Interviewer: What is the target, and where does the binder sit?

Designer: It is mitochondrial apoptogenic protein 1 from Pneumocystis. A three-helix minibinder of 74 residues lies against a site built from helices and a long loop. The structures and outcomes discussed here are model predictions, and none has been measured.

Interviewer: The target sequence is: MKVLKKIFRGFYGPKLVPYVSKIYPVSNLRYIQYPYDITSPLSVKLHERRKDIFKKSQVFWENNNTLYFRKMEMFYNDVIKKKGVVTDDDMIEFYRDYLKSSRLEMRKHQWWWYRQIFGILIDSFKVWVNNVADHSSFFFHEYRKR

The starting binder is: FTFEQLKKLLEILLDIAKYLYDNSDDDDIEKGIIAGIVVITALVVLEMLMQMGGSDEQAEEALRKVREAYDDFY

Predicted complex (target, then binder):
């Protein structure tokens, strides 16, 4: 067996099959869960951080999408009352105005999300370094095999 | 970043990992470490893709690419 394969298996093993949730109906997000070592404090912390980030993202997008559809319904009904018909140009104006009004909150969320993803990347490297240290006897065992 | 940009990034990272796997000696520990870093990054990009609200088909395509790369490495 190649050393490269053994290093790769040491981190992800033959059981690396992520769980991916169904799409959440309002937020349109999917949760992904990677297998983790429940006996490793670093792995548990990473797992909990992923859950917390997803929960907060789920809440943000639920609130945003609910507000969007409520405002769209109110705008549609107002145009029907005034003009009797809703045109594509009317809906384009709504979309533009909604995007402009939500821009600051959206940008704030995106910065927060990118910072959390970077933190997950760093934590993933920490877990990887810890797993390499824990598997050092595995590599010495391989060298001692006849 | 858009979904398509991240999907392309995922594809590139998986291609780099495959290249390192295919072009390494059995005891090339340094290329093994680099491949490990690339794979960790690819899994984070997959996580980003799942949180960007793609269609069921887009999500399944991204997962298939990761599983195909995993099968090649394993």
């Amino acid at each position: 067996m190649k050393v490269l394969k053994k290093i790769f298996r040491g981190f992800y093993g033959p059981k690396l099959v992520p769980y991916v949730s169904k799409i959440y109906p309002v937020s349109n997000l999917r949760y992904i869960q990677y297998p983790y070592d429940i006996t490793s404090p670093l792995s548990v912390k990473l797992h909990e951080r992923r859950k917390d980030i997803f929960k907060k993202s789920q809440v943000f997008w639920e609130n945003n999408n609910t507000l969007y559809f409520r405002k769209m319904e109110m705008f549609y009904n107002d145009v029907i009352k005034k003009k009797g018909v809703v045109t594509d140009d009317d809906m384009i104006e709504f979309y533009r105005d909604y995007l402009k009004s939500s821009r600051l909150e959206m940008r704030k969320h995106q910065w927060w999300w990118y910072r959390q993803i970077f933190g997950i990347l760093i934590d993933s490297f920490k877990v990887w370094v810890n797993n390499v240290a824990d598997h050092s006897s595995f590599f010495f065992h391989e060298y001692r095999k006849r | 970043f858009t979904f398509e940009q991240l999907k392309k990034l995922l594809e590139i990272l998986l291609d780099i990992a495959k290249y390192l796997y295919d072009n390494s000696d059995d005891d090339d520990i340094e290329k093994g470490i680099i491949a490990g870093i690339v794979v960790i990054t690819a899994l984070v990009v997959l996580e980003m893709l799942m949180q960007m609200g793609g269609s069921d088909e887009q999500a399944e395509e991204a997962l298939r690419k990761v599983r195909e790369a995993y099968d090649d490495f394993y």

How do they meet?

Designer: Binder helix 2 lays hydrophobic side chains against target I117, L121, F125 and W128, while helix 3 follows the long loop. Each candidate makes changes to the parent, the best binder so far.

Interviewer: What happens with D27W and M50Y?

Designer: The candidate is inferior by the score. In the parent, loop residue D27 only grazes target V3, but M50 in helix 2 rests against target V20, R30 and I32. A rigid ring may fit there less well than flexible methionine, though the candidate cannot be placed reliably.

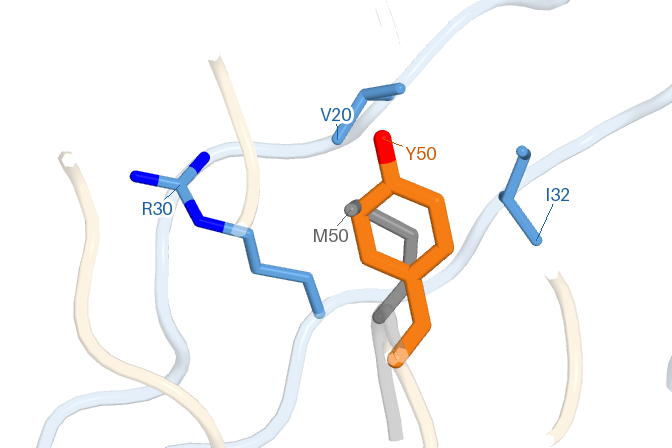
M50Y, with the old side chain gray, the new one orange, and target V20, R30 and I32 blue. Throughout, dashed lines are the polar contacts of just the one model drawn; the text follows the consensus of the predictions, so the two can differ.

Interviewer: And G54W with Y70F?

Designer: That pair is computed to be unfavorable. Binder G54 sits in a loop beside target I23 and R30, and Y70 in helix 3 meets target P14 and L16. With no dependable pose, either the added bulk or the missing hydroxyl could be responsible.

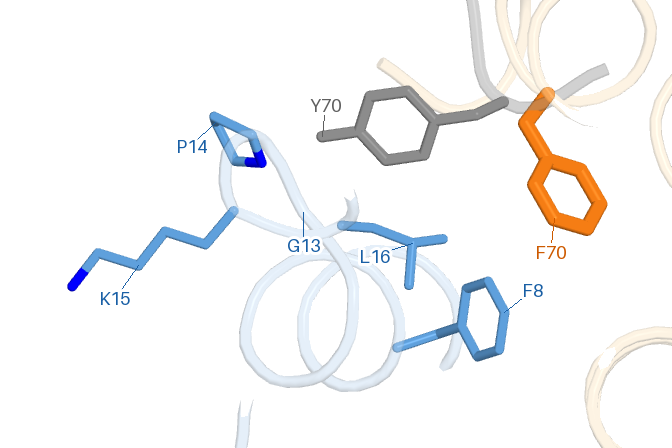
Y70F near target F8, P14 and L16.

Interviewer: What about L20M and E47W?

Designer: By the score, this is far inferior. Binder L20 in helix 1 hardly reaches target L4, whereas E47 in helix 2 lies against target I32 and forms a salt bridge with target R50. The new arrangement is uncertain, but tryptophan cannot supply that negative charge.

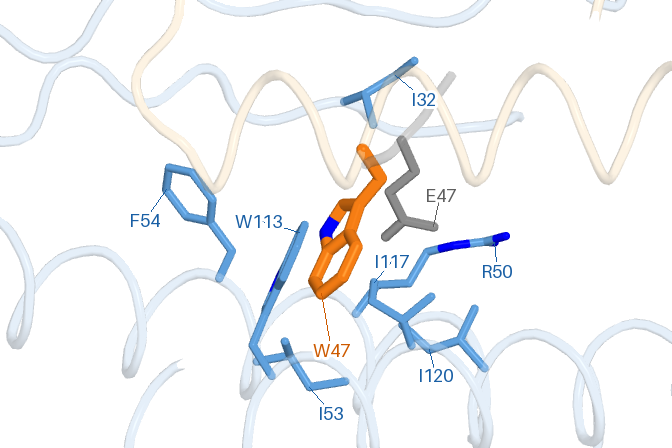
E47W laid onto the parent's pose, among target I32, R50 and W113.

Interviewer: How do K31R and E47P fare?

Designer: They are computed to be strongly unfavorable, and no clear pose emerges. Binder K31 in helix 2 only brushes target L4 in the parent. Proline removes the charge facing target R50 and tends to disrupt helices, making it the likelier cause.

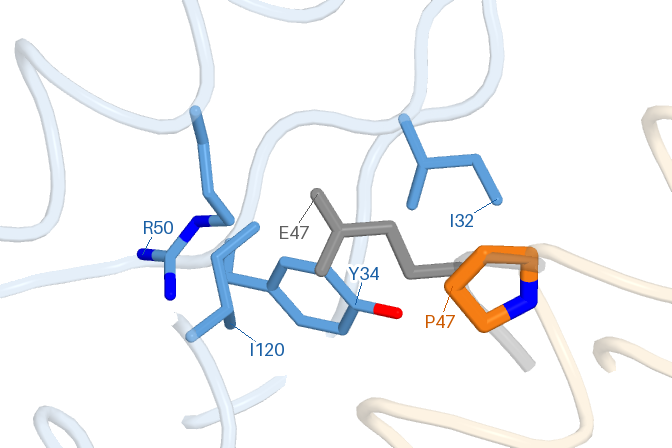
E47P beside target I32, Y34 and R50.

Interviewer: And G54A with F73L?

Designer: This candidate is far superior by the score and becomes the parent. Binder A54 makes a backbone hydrogen bond to target R30, which glycine only grazes. In helix 3, L73 lightly touches target K5, where phenylalanine has no stable contact, and binder Y21 gains target K2. Alanine may steady the loop by restricting its backbone, but the two changes share the credit.

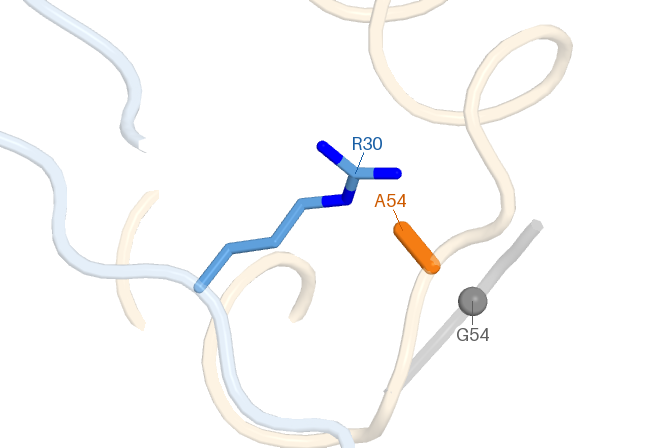
G54A beside target R30.

Interviewer: What do G32E and L43M do?

Designer: These helix 2 changes are computed to be unfavorable. Binder M43 keeps leucine's contacts with target Y34 but loses target Y12. Binder position 32 trades faint contacts with target L4, I7 and W128 for one with V3, and binder D26 loses its backbone hydrogen bond to target V3. A charge may be poorly suited to those hydrophobic surroundings.

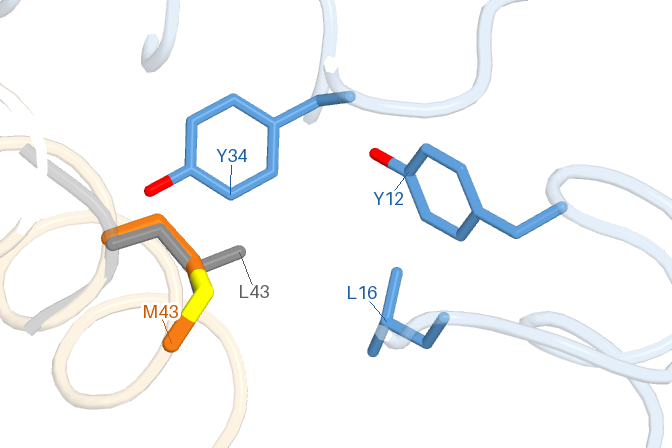
L43M with target Y12, L16 and Y34.

Interviewer: What about V66Y and Y70S, in helix 3?

Designer: The result is inferior by the score. Binder Y66 gains packing against target P18. However, the parent's Y70 covers target Y12, K15 and L16 and hydrogen bonds to the G13 backbone, while serine offers only a bond to the target P14 backbone. The lost aromatic surface probably outweighs the gain.

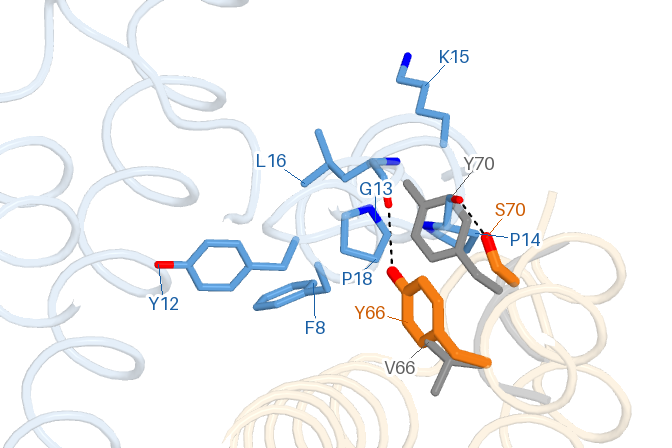
Y70S and V66Y near target Y12, P14, L16 and P18.

Interviewer: And K31G with R67E?

Designer: They are computed to be about neutral, so the parent stays. Binder G31 scarcely touches target L4, and position 67 in helix 3 skims target L16 and P18 with either charge. Both seem peripheral. A new salt bridge from binder D71 to target K15 brings no net advantage.

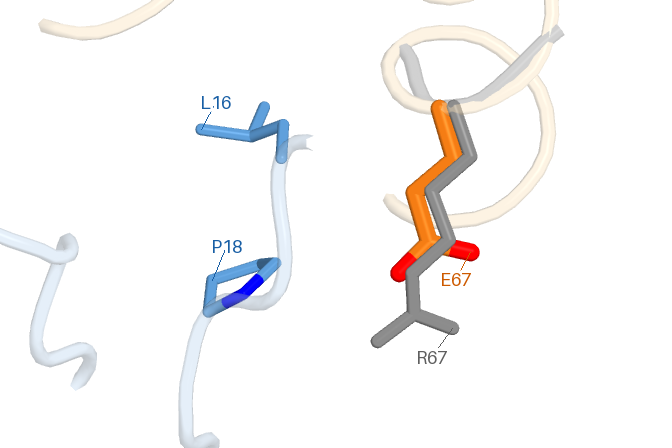
R67E near target L16 and P18.

Interviewer: How do F1N and E47A compare with the parent?

Designer: The candidate is far inferior by the score and has no trustworthy pose. The parent's F1 bonds to target Y114 through its backbone, which asparagine could also do. Alanine suits a helix but cannot pair with target R50, suggesting that the glutamate side chain itself matters.

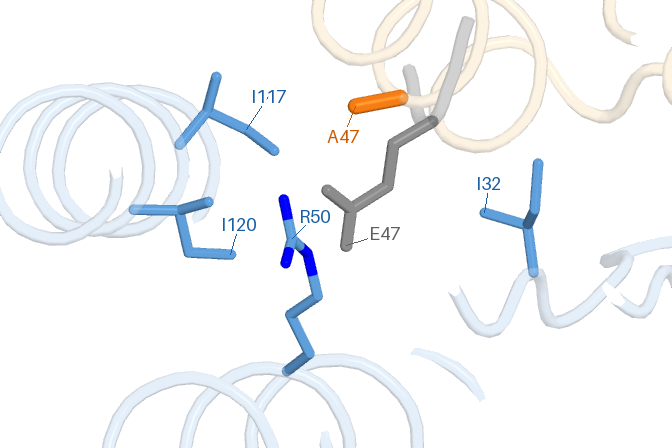
E47A laid onto the parent's pose, with target I32, R50 and I117.

Interviewer: What about G36F and Q51V?

Designer: This helix 2 pair is computed to be highly unfavorable. In the parent, G36 lies close to target F8 and W128, and Q51 packs against target F54 and W113, hydrogen bonding to the latter. Phenylalanine may crowd the interface, and valine's side chain cannot make that bond, but the pose is too uncertain to tell which matters.

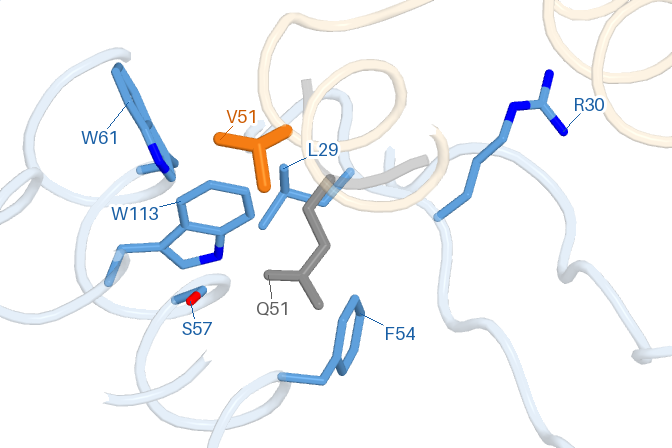
Q51V among target F54, S57 and W113.

Interviewer: And the loop changes D26S and A54S?

Designer: By the score, they are far inferior. Binder S26 still meets target K2 but loses the backbone bond to target V3, and binder S54 loses the one to target R30. Side chains can influence backbone bonds, presumably here by altering loop shape.

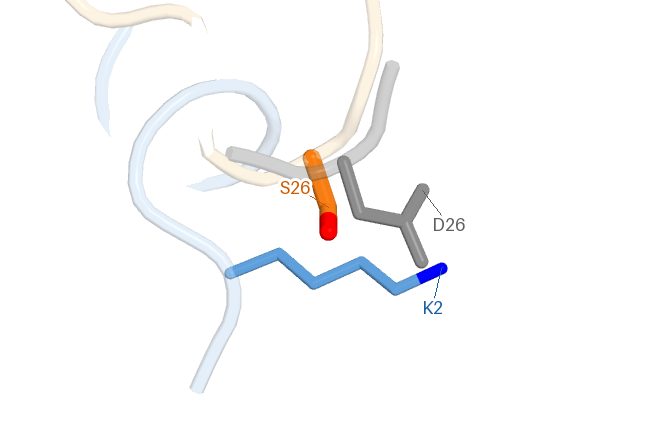
D26S beside target K2.

Interviewer: What comes of M50Q and Y74W?

Designer: They are computed to be very unfavorable, leaving the pose unresolved. Glutamine puts a polar group where binder M50 meets target I32. The binder's terminal Y74 fits against target R9, G13 and P14, with hydrogen bonds to target K5 and R9, and a larger ring may disturb that fit.

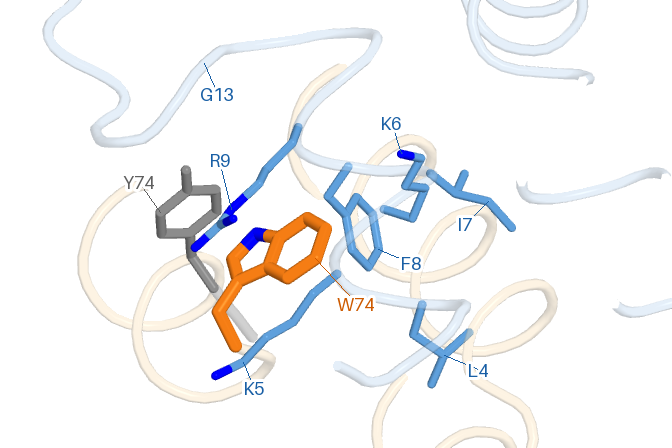
Y74W laid onto the parent's pose, near target K5, R9 and G13.

Interviewer: How about V39I and M50L?

Designer: That candidate is inferior by the score. In helix 2, I39 retains target F8, and L50 retains target R30 and I32 while adding V20. Binder L46 loses target Y34, but otherwise the contacts do little to explain the result.

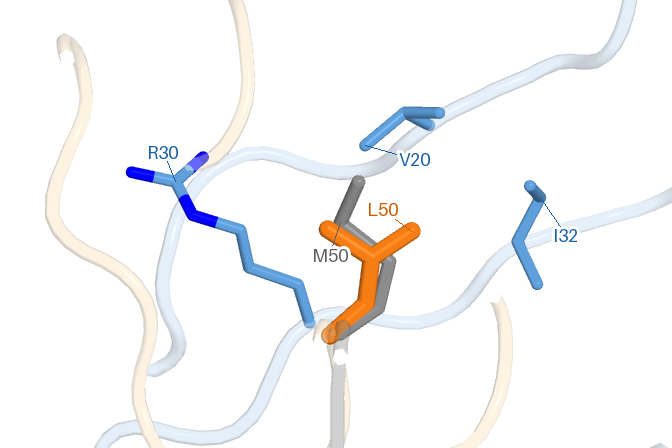
M50L with target V20, R30 and I32.

Interviewer: And Y21R with Q51G?

Designer: Together they are computed to be strongly unfavorable. In helix 1, Y21 lies against target K2 and L4, whereas arginine merely brushes L4. Binder G51 gives up the packing on target F54 and the hydrogen bond to target W113. Glycine may also loosen the helix.

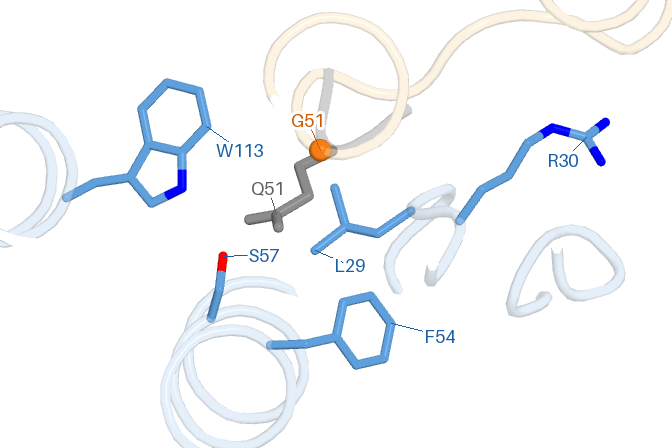
Q51G near target R30, F54 and W113.

Interviewer: What about E47F and Y70L?

Designer: This one is far inferior by the score and cannot be placed with confidence. It removes both the charge paired with target R50 and the ring covering target Y12, K15 and L16. Hydrophobic replacements appear not to compensate.

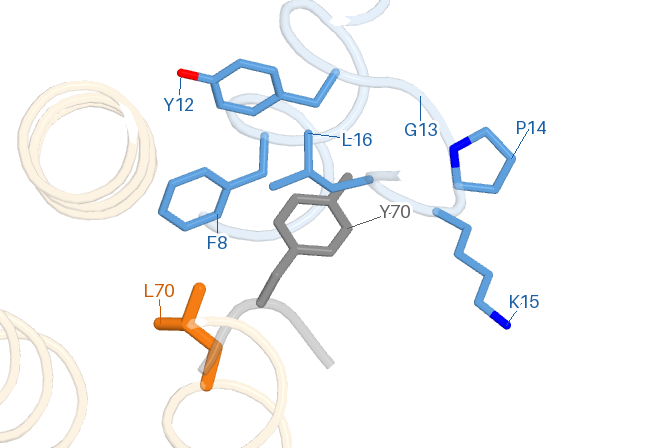
Y70L laid onto the parent's pose, beside target Y12, K15 and L16.

Interviewer: And Y70L paired with Q51I?

Designer: That is computed to be highly unfavorable too, again without a reliable pose. Neither new side chain can hydrogen bond, so the parent's links to target W113 and G13 are probably lost.

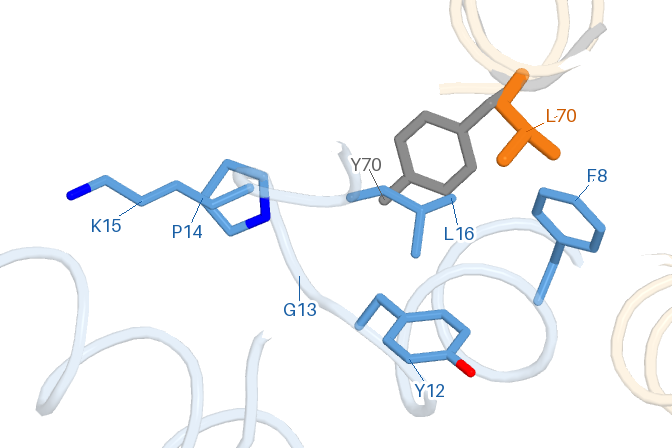
Y70L near target Y12, G13 and L16.

Interviewer: How do E47W and Q51Y fare?

Designer: They are far inferior by the score. Two large rings, one helical turn apart, replace the polar partners of target R50 and W113. Crowding and the lost salt bridge are plausible causes, though the new contacts are unknown.

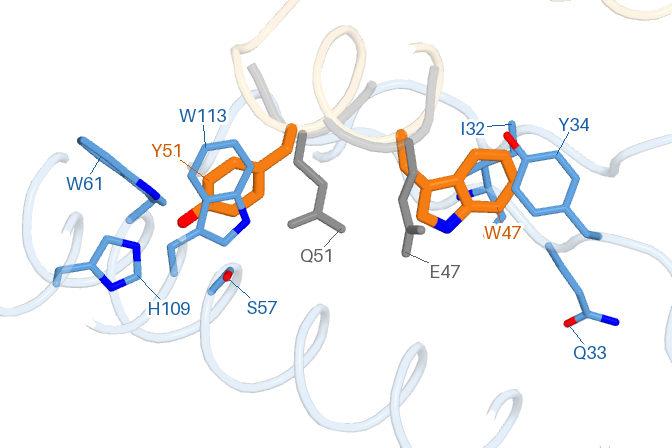
Q51Y and E47W laid onto the parent's pose, among target I32, Y34 and W113.

Interviewer: What about F1M and L20V?

Designer: The pair is computed to be favorable, and this candidate becomes the parent. Binder M1 keeps the backbone bond to target Y114, and position 20 has no lasting target contact before or after. Binder M50 gains target V20, while D26 loses its bond to target V3. These contacts give no clear reason for the gain.

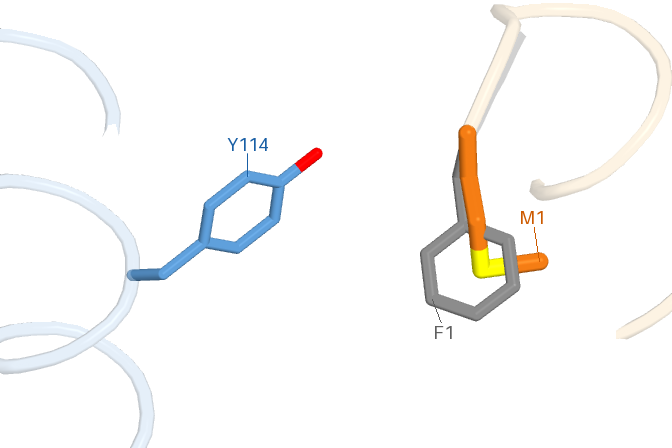
F1M beside target Y114.

Interviewer: And A54L with Y70L?

Designer: It is inferior by the score. Binder L54 preserves the backbone bond to target R30, but L70 reaches only target L16, where this parent's tyrosine also covers F8 and Y12. That smaller footprint may be the cost, despite new contacts with target K2 elsewhere.

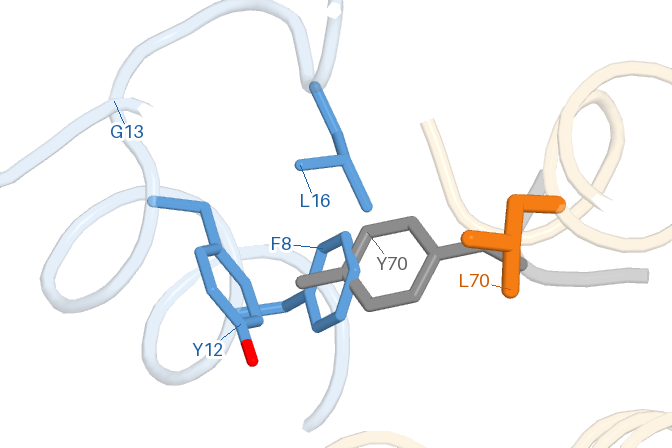
Y70L with target F8, Y12 and L16.

Interviewer: Which design is best overall?

Designer: The one carrying F1M, L20V, G54A and F73L. It is far superior to the start by the score, and its interface is predicted with confidence. Its sequence is: MTFEQLKKLLEILLDIAKYVYDNSDDDDIEKGIIAGIVVITALVVLEMLMQMGASDEQAEEALRKVREAYDDLY

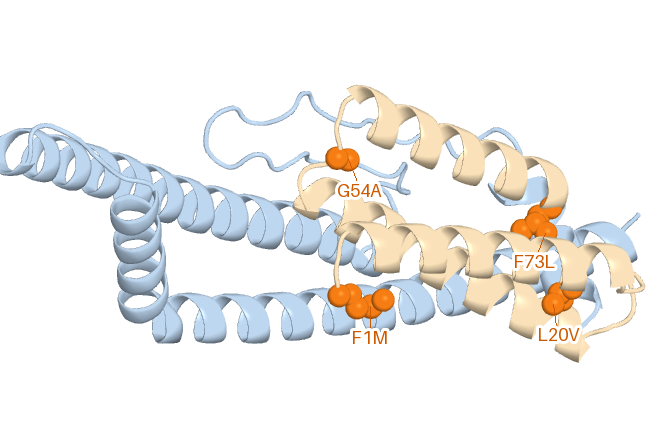
The whole final complex, with the target pale blue, the binder pale orange and side chains that differ from the start as orange spheres.

Interviewer: So what does this target want from a binder?

Designer: The predictions favor a hydrophobic face on helix 2, with I37, I40, V44 and M48 against target W128, F125, L121 and I117, and L43, L46 and M50 along target Y34 and I32. Within that face they favor two polar residues: glutamate at 47 for target R50, and glutamine at 51 for target W113. Beyond it, they favor alanine at binder position 54, its backbone bonded to target R30, and tyrosines at 70 and 74 against the target stretch from F8 to L16.

Interviewer: And what should a design avoid?

Designer: The predictions go most strongly and consistently against replacing binder E47 or Q51, and every candidate that replaces M50 or Y70 also falls behind. They suggest caution with bulk or charge at binder G32 and G36. Since all the changes come in pairs, these preferences are inferences, firmest where different replacements point the same way.